# Mutating a minibinder against a DUF6634 protein

The target is a DUF6634 family protein from Rhodopseudomonas palustris: MDLEARIIAASEECDLIRASGGPDDALLADAPTLDPYEFEQISAFRIFRGIVRGHPQLHDGDQISTTLVIAVDPHLRWARTLTGWYRLRHPK

The starting design is an 82-residue minibinder: SELEEVLESMLEFYEENEEVLKKKWKEFPILRYFLIAFGLFFAVVRFGKNGDVPFTEEELEELVEILERFKREVEKILEEES

A model of the two together, with the target as the first chain:
């Protein structure tokens, strides 16, 4: 899927997440964790920073900054970025 | 660098039009597309390889082209709404 289509799909996914109330437990079970995590406002954008574990493309223990956060669980158990789902563990 | 100059230009554009963009974001899909493309570009330029998904040079070039195209469409909306 080309990059423009991915951007448009992310916009549509944000709407779907709001309508559905978030991912089910099965989807979250395989999501990487951010532990500890912190929420950060950087200019126009909100992102998470944290130590990642269980990410298919990153090494456990890496400190990362996510891409743009498009949805966050009101109970802070999960977040969706432009690239995927994260489970949020302990805040920093 | 050229990418950092583009980023600064986009940040100035966003800051100049922030109120309209935030107010009309849900009405005009192109505003959302622009903000998403801008957020991706911002993350790649500021975080580079420390981000959660790296972009190739080809993908970054494509992103800049998309971002600039979306910005032009946003500018048309801003002119009509002023």

The site spans a target helix carrying L3, E4, I7 and S11, a greasy patch around I42 and F45, and a stretch from S65 to T67 beside T83 and Y86. The binder covers it with three helices and a loop. All structures and changes in binding here are computed rather than measured. Each trial mutates the baseline, the best design so far.

## Trial 1: I to M at position 36, F to N at 47, E to K at 62

With these mutations, the complex is predicted to hold about as before. Binder M36 stays against the target helix, trading target L82 for I70. Binder N47 gives up packing on target I42 but hydrogen-bonds to the T66 backbone, possibly compensating. Binder K62 only grazes target L3.

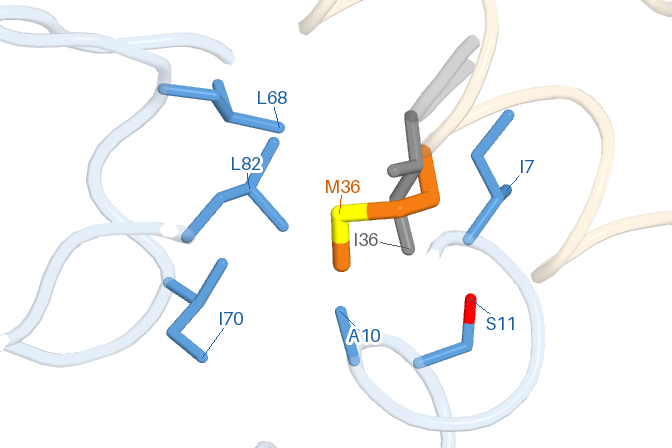
I to M at position 36 near target I7, S11, I70 and L82, with the old side chain gray, the new orange and the target blue. Throughout, dashed lines are the polar contacts of just the one model drawn; the discussion ignores those that don't recur across predictions.

## Trial 2: E to H at position 15, L to F at 40, D to T at 52

Once these are in the sequence, predicted affinity is lower, and no reliable pose emerges. Binder D52 normally hydrogen-bonds to target T67, T83 and Y86, which neutral threonine may not manage. A ring replacing binder L40 could also crowd target I7 and L82.

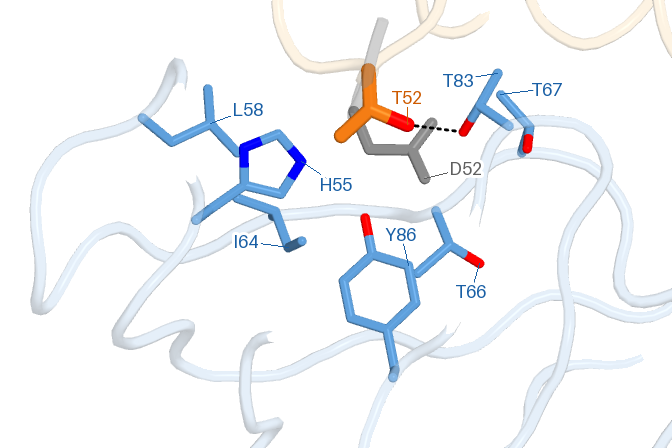
D to T at position 52, near target T67, T83 and Y86.

## Trial 3: L to Q at position 11, N to Q at 50, F to L at 70

This variant is predicted to match the baseline. Binder position 50 loses its backbone hydrogen bond to target S65, and position 70 leaves target E4, while position 11 remains peripheral. New packing of binder F47 on target I47 may offset the losses.

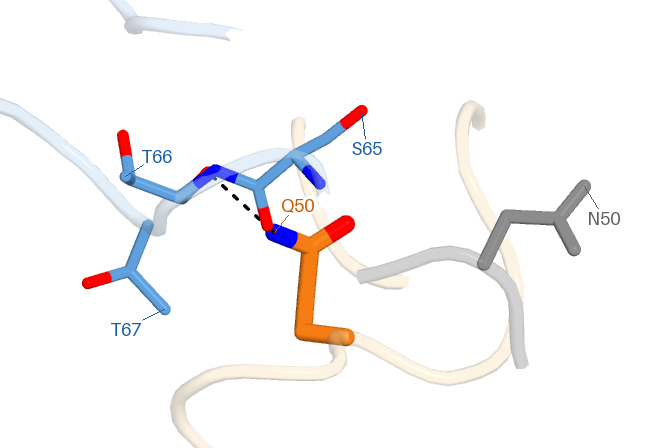
N to Q at position 50 near target S65, with the old binder laid onto the new pose.

## Trial 4: A to L at position 37, V to F at 53, F to Y at 55

Following these mutations, the modelled complex is less stable, with no dependable pose. The original binder residues lie by target I7, T83 and L3, respectively. Every replacement is larger, so crowding is plausible, though no single mutation can be blamed.

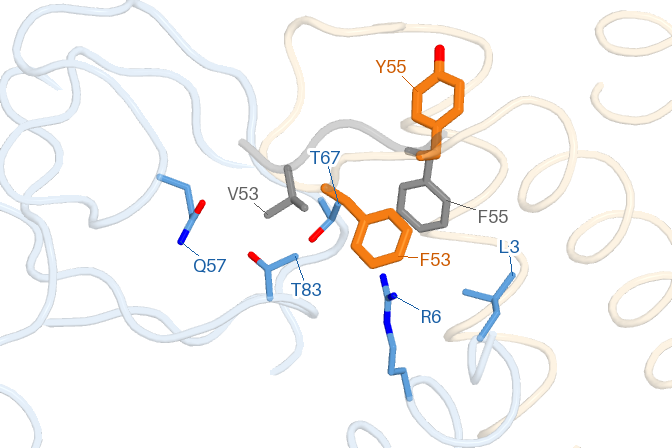
V to F at position 53 and F to Y at 55, near target L3 and T83.

## Trial 5: F to L at position 47, E to W at 62

This pair weakens predicted affinity and leaves the pose uncertain. Binder F47 normally rests on target I42 and S65, and binder E62 on target L3. Since asparagine was tolerated at 47 in trial 1, losing the ring is an incomplete explanation. Tryptophan may be too bulky at 62.

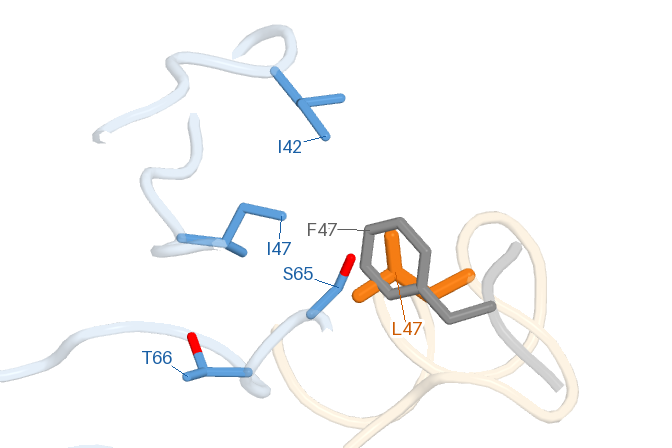
F to L at position 47, near target I42, I47 and S65.

## Trial 6: I to K at position 36, L to H at 40

Owing to these mutations, the complex is expected to weaken, and it finds no convincing pose. Both original binder residues pack on target I7 and L82. Burying a charge and a polar ring against those hydrocarbon side chains is probably costly.

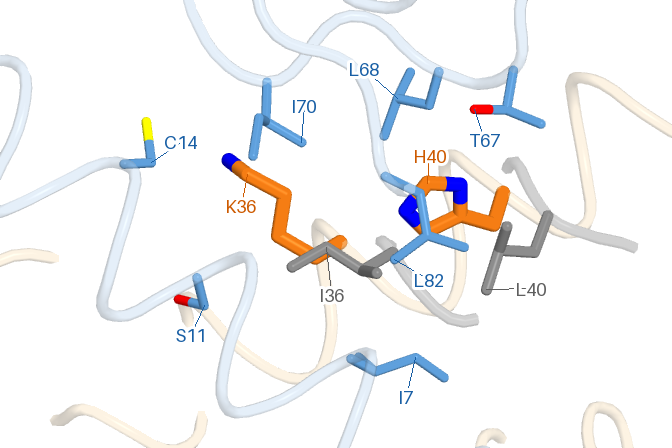
I to K at position 36 and L to H at 40, near target I7 and L82.

## Trial 7: E to Q at position 15

With glutamine in place, predicted affinity is essentially unchanged. Binder E15 merely brushes target S43, and Q15 makes no lasting contact, so this charge seems dispensable.

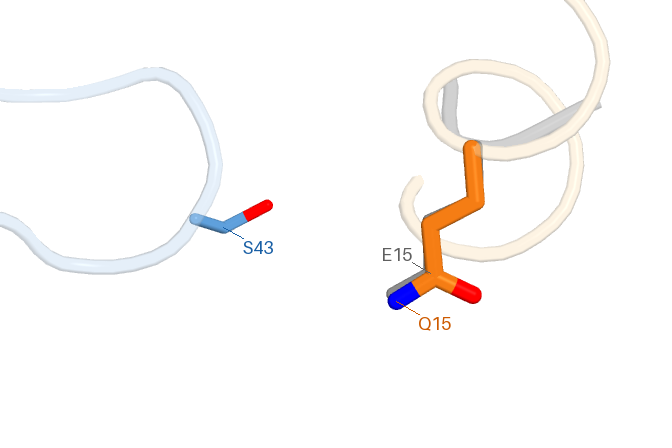
E to Q at position 15, near target S43.

## Trial 8: L to T at position 40, V to R at 53, E to H at 62

This combination brings a large predicted improvement and becomes the baseline. The smaller binder T40 releases target I7 but keeps L82. Binder R53 packs on target T83 as valine did, while binder H62 hardly reaches target L3.

Elsewhere, binder F47 leaves target S65 and gains E40 and I47. Less bulk at binder position 40 may let the helix settle differently, but the mutations are not tested separately.

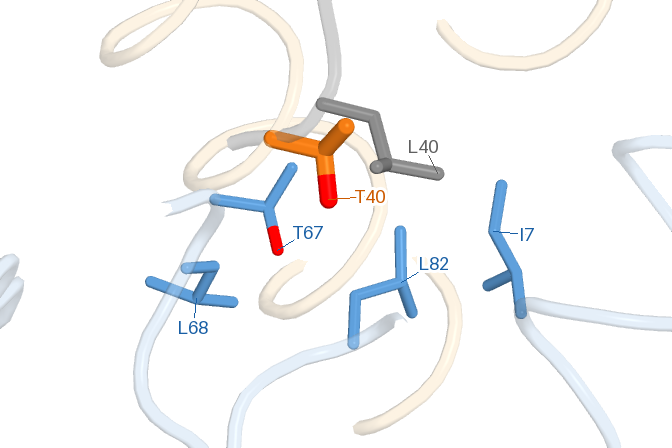
L to T at position 40, near target I7, L68 and L82.

## Trial 9: F to L at position 38, N to S at 50

Following these mutations, the modelled complex is about equally stable. Binder L38 still covers target F45, suggesting that an aliphatic side chain suffices. Binder S50 keeps the hydrogen bond to target S65, which needs only backbone atoms.

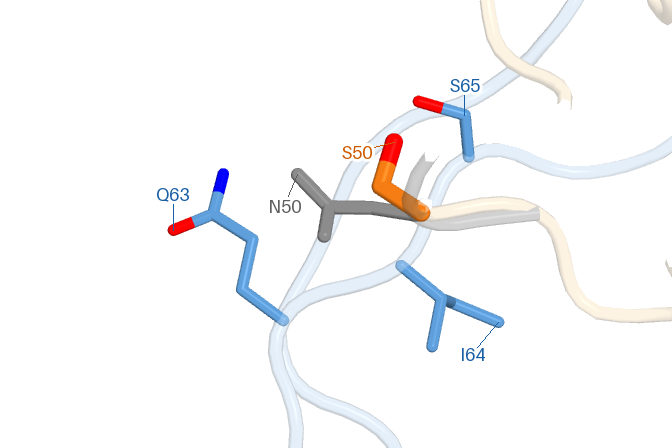
N to S at position 50, near target I64 and S65.

## Trial 10: W to N at position 25, H to E at 62

These mutations improve predicted affinity and are carried forward. Binder W25 only skims target R18, and N25 has no persistent contact. The restored binder E62 lightly touches target D2 and L3. Binder Y14 gains packing on target F45, and binder D52 on target Y86, so the benefit may be indirect.

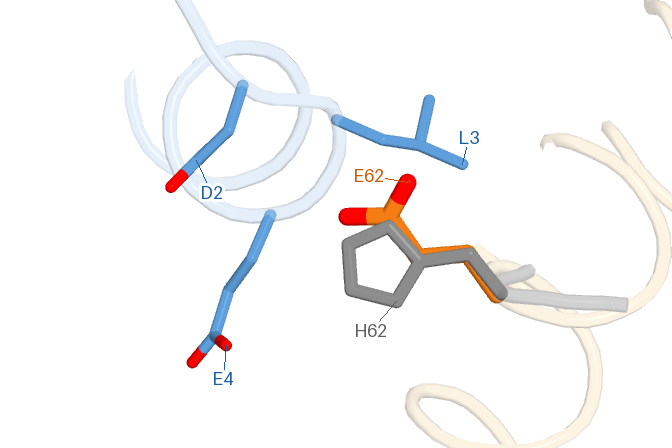
H to E at position 62, near target D2, L3 and E4.

## Trial 11: Y to F at position 14, G to L at 51, R to I at 53

Owing to this set, the complex is predicted to weaken. Without a hydroxyl, binder F14 loses the hydrogen bond to target S43, and it shifts from target F45 to S43 and A44. Binder L51 adds packing on target S65 and T67, but replacing glycine may strain the loop. Binder I53 keeps target T83 and drops the contact with like-charged target R6.

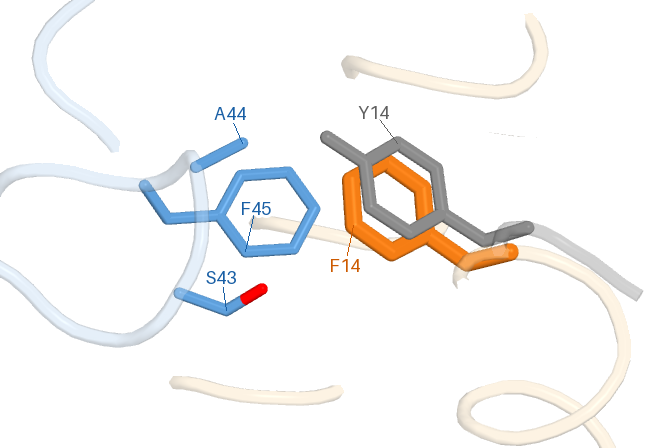
Y to F at position 14, near target S43, A44 and F45.

## Trial 12: F to M at position 42

Once methionine is in, predicted affinity is higher, giving a new baseline. Binder F42 reaches only target I42 in the preceding design, whereas M42 touches both I42 and F45. Binder R46 also settles onto target I42. A flexible, nonpolar chain probably fits this patch better than a rigid ring.

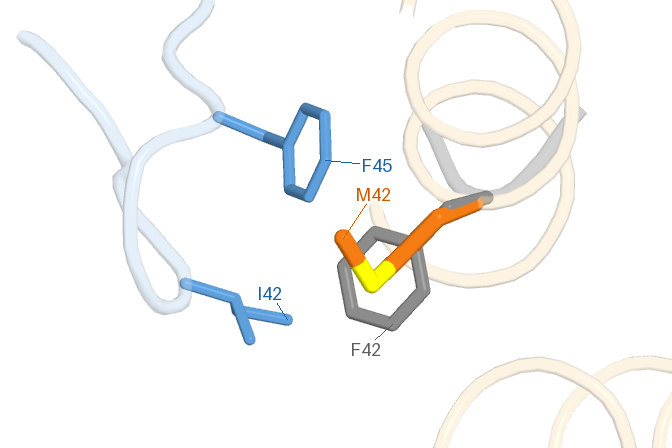
F to M at position 42, near target I42 and F45.

## Trial 13: M to K at position 42

Lysine causes a large predicted regression from the baseline. It still touches target I42 but loses F45, and binder Y14 and R46 lose their hold on this region too. Lysine is also long and flexible, so its charge is the likely problem on this greasy surface.

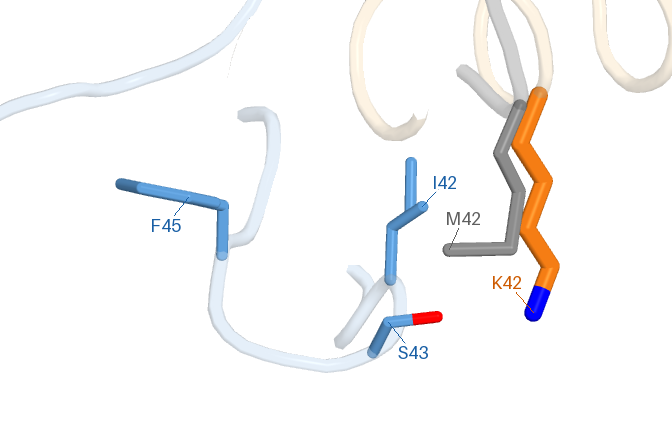
M to K at position 42, near target I42 and F45.

## Trial 14: F to Y at position 38, T to R at 40, F to Y at 47

Following these mutations, the modelled complex is far less stable, with no trustworthy pose. The tyrosines add hydroxyls where binder rings meet target F45, I42 and I47. Arginine puts bulk and charge beside target L68 and L82. Any of these could disturb the packing.

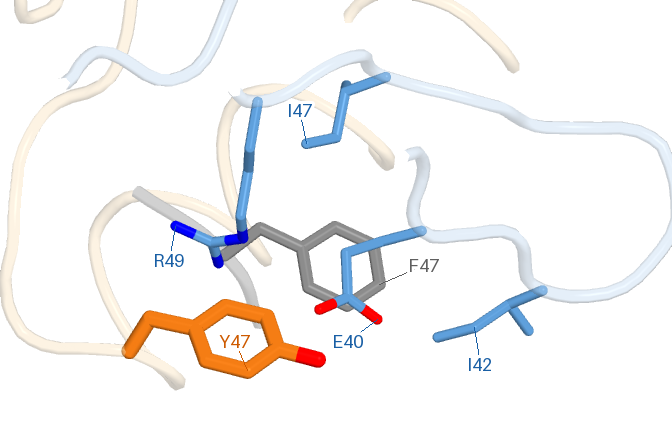
F to Y at position 47 near target E40, I42, I47 and R49, with the variant laid onto the earlier design's pose.

## Trial 15: A to W at position 37, F to L at 70

This pair sharply weakens predicted affinity, and the pose is unresolved. Binder F70 normally packs on target E4, but leucine was tolerated there in trial 3. Suspicion therefore falls on binder W37, which may not fit where alanine sits by target I7.

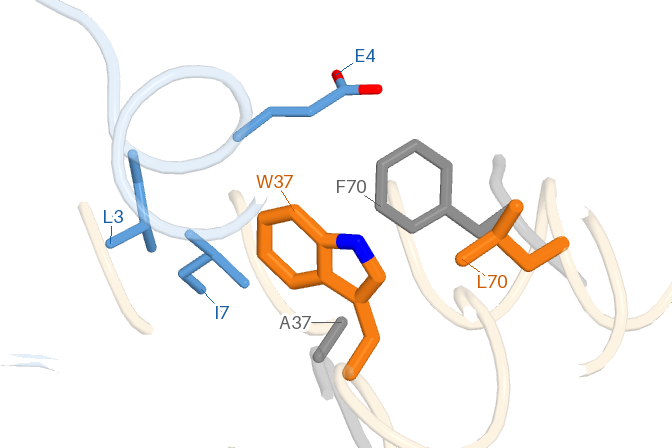
A to W at position 37 and F to L at 70, near target E4 and I7.

## Trial 16: K to E at position 49, E to I at 62

With these mutations, the complex is expected to stay about as stable, so the baseline stands. Binder E49 gains only a glancing contact with target R49 and S65, with no salt bridge. Binder I62 loses touch with target L3, apparently at little cost.

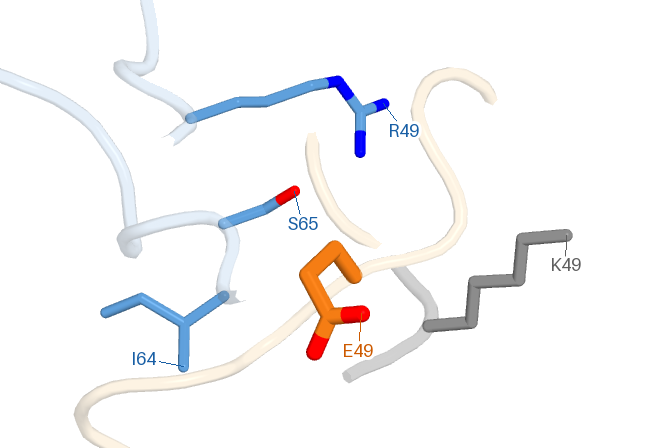
K to E at position 49, near target R49 and S65.

## The final design

The best design comes from trial 12: SELEEVLESMLEFYEENEEVLKKKNKEFPILRYFLIAFGTFMAVVRFGKNGDRPFTEEELEELVEILERFKREVEKILEEES

It carries W to N at position 25, L to T at 40, F to M at 42 and V to R at 53. Its interface is modelled confidently, and it is predicted to bind far better than the start.

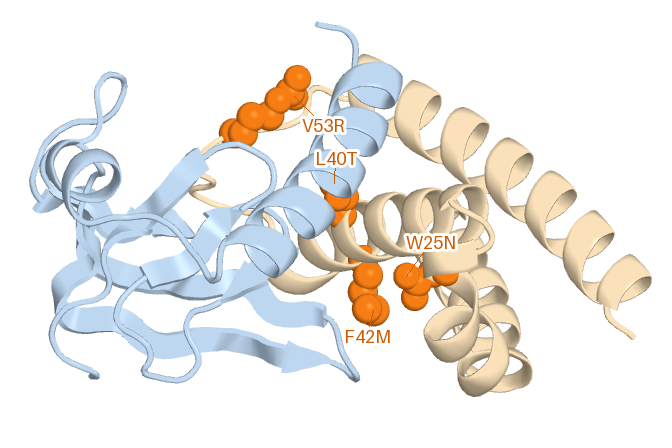
The final complex, with the target pale blue, the binder pale orange and the changed side chains as orange spheres.

## What this target wants

The predictions favor nonpolar cover for target I42, F45 and I47: methionine at binder position 42, phenylalanine or leucine at 38, and phenylalanine at 47. Against the target helix, they favor a hydrophobic residue at binder position 36, with small ones at 37 and 40.

The favored design also keeps polar anchors. Binder Y14 hydrogen-bonds to target S43, and binder D52 to target S65, T67 and Y86. Binder R32 and R69, never mutated here, form salt bridges with target D15 and E4.

Binder positions 15, 49 and 50 look more forgiving. The clearest thing to avoid is lysine at binder position 42. Charge at 36 and bulk at 37 or 40 also look unfavorable, though that evidence comes from combined mutations.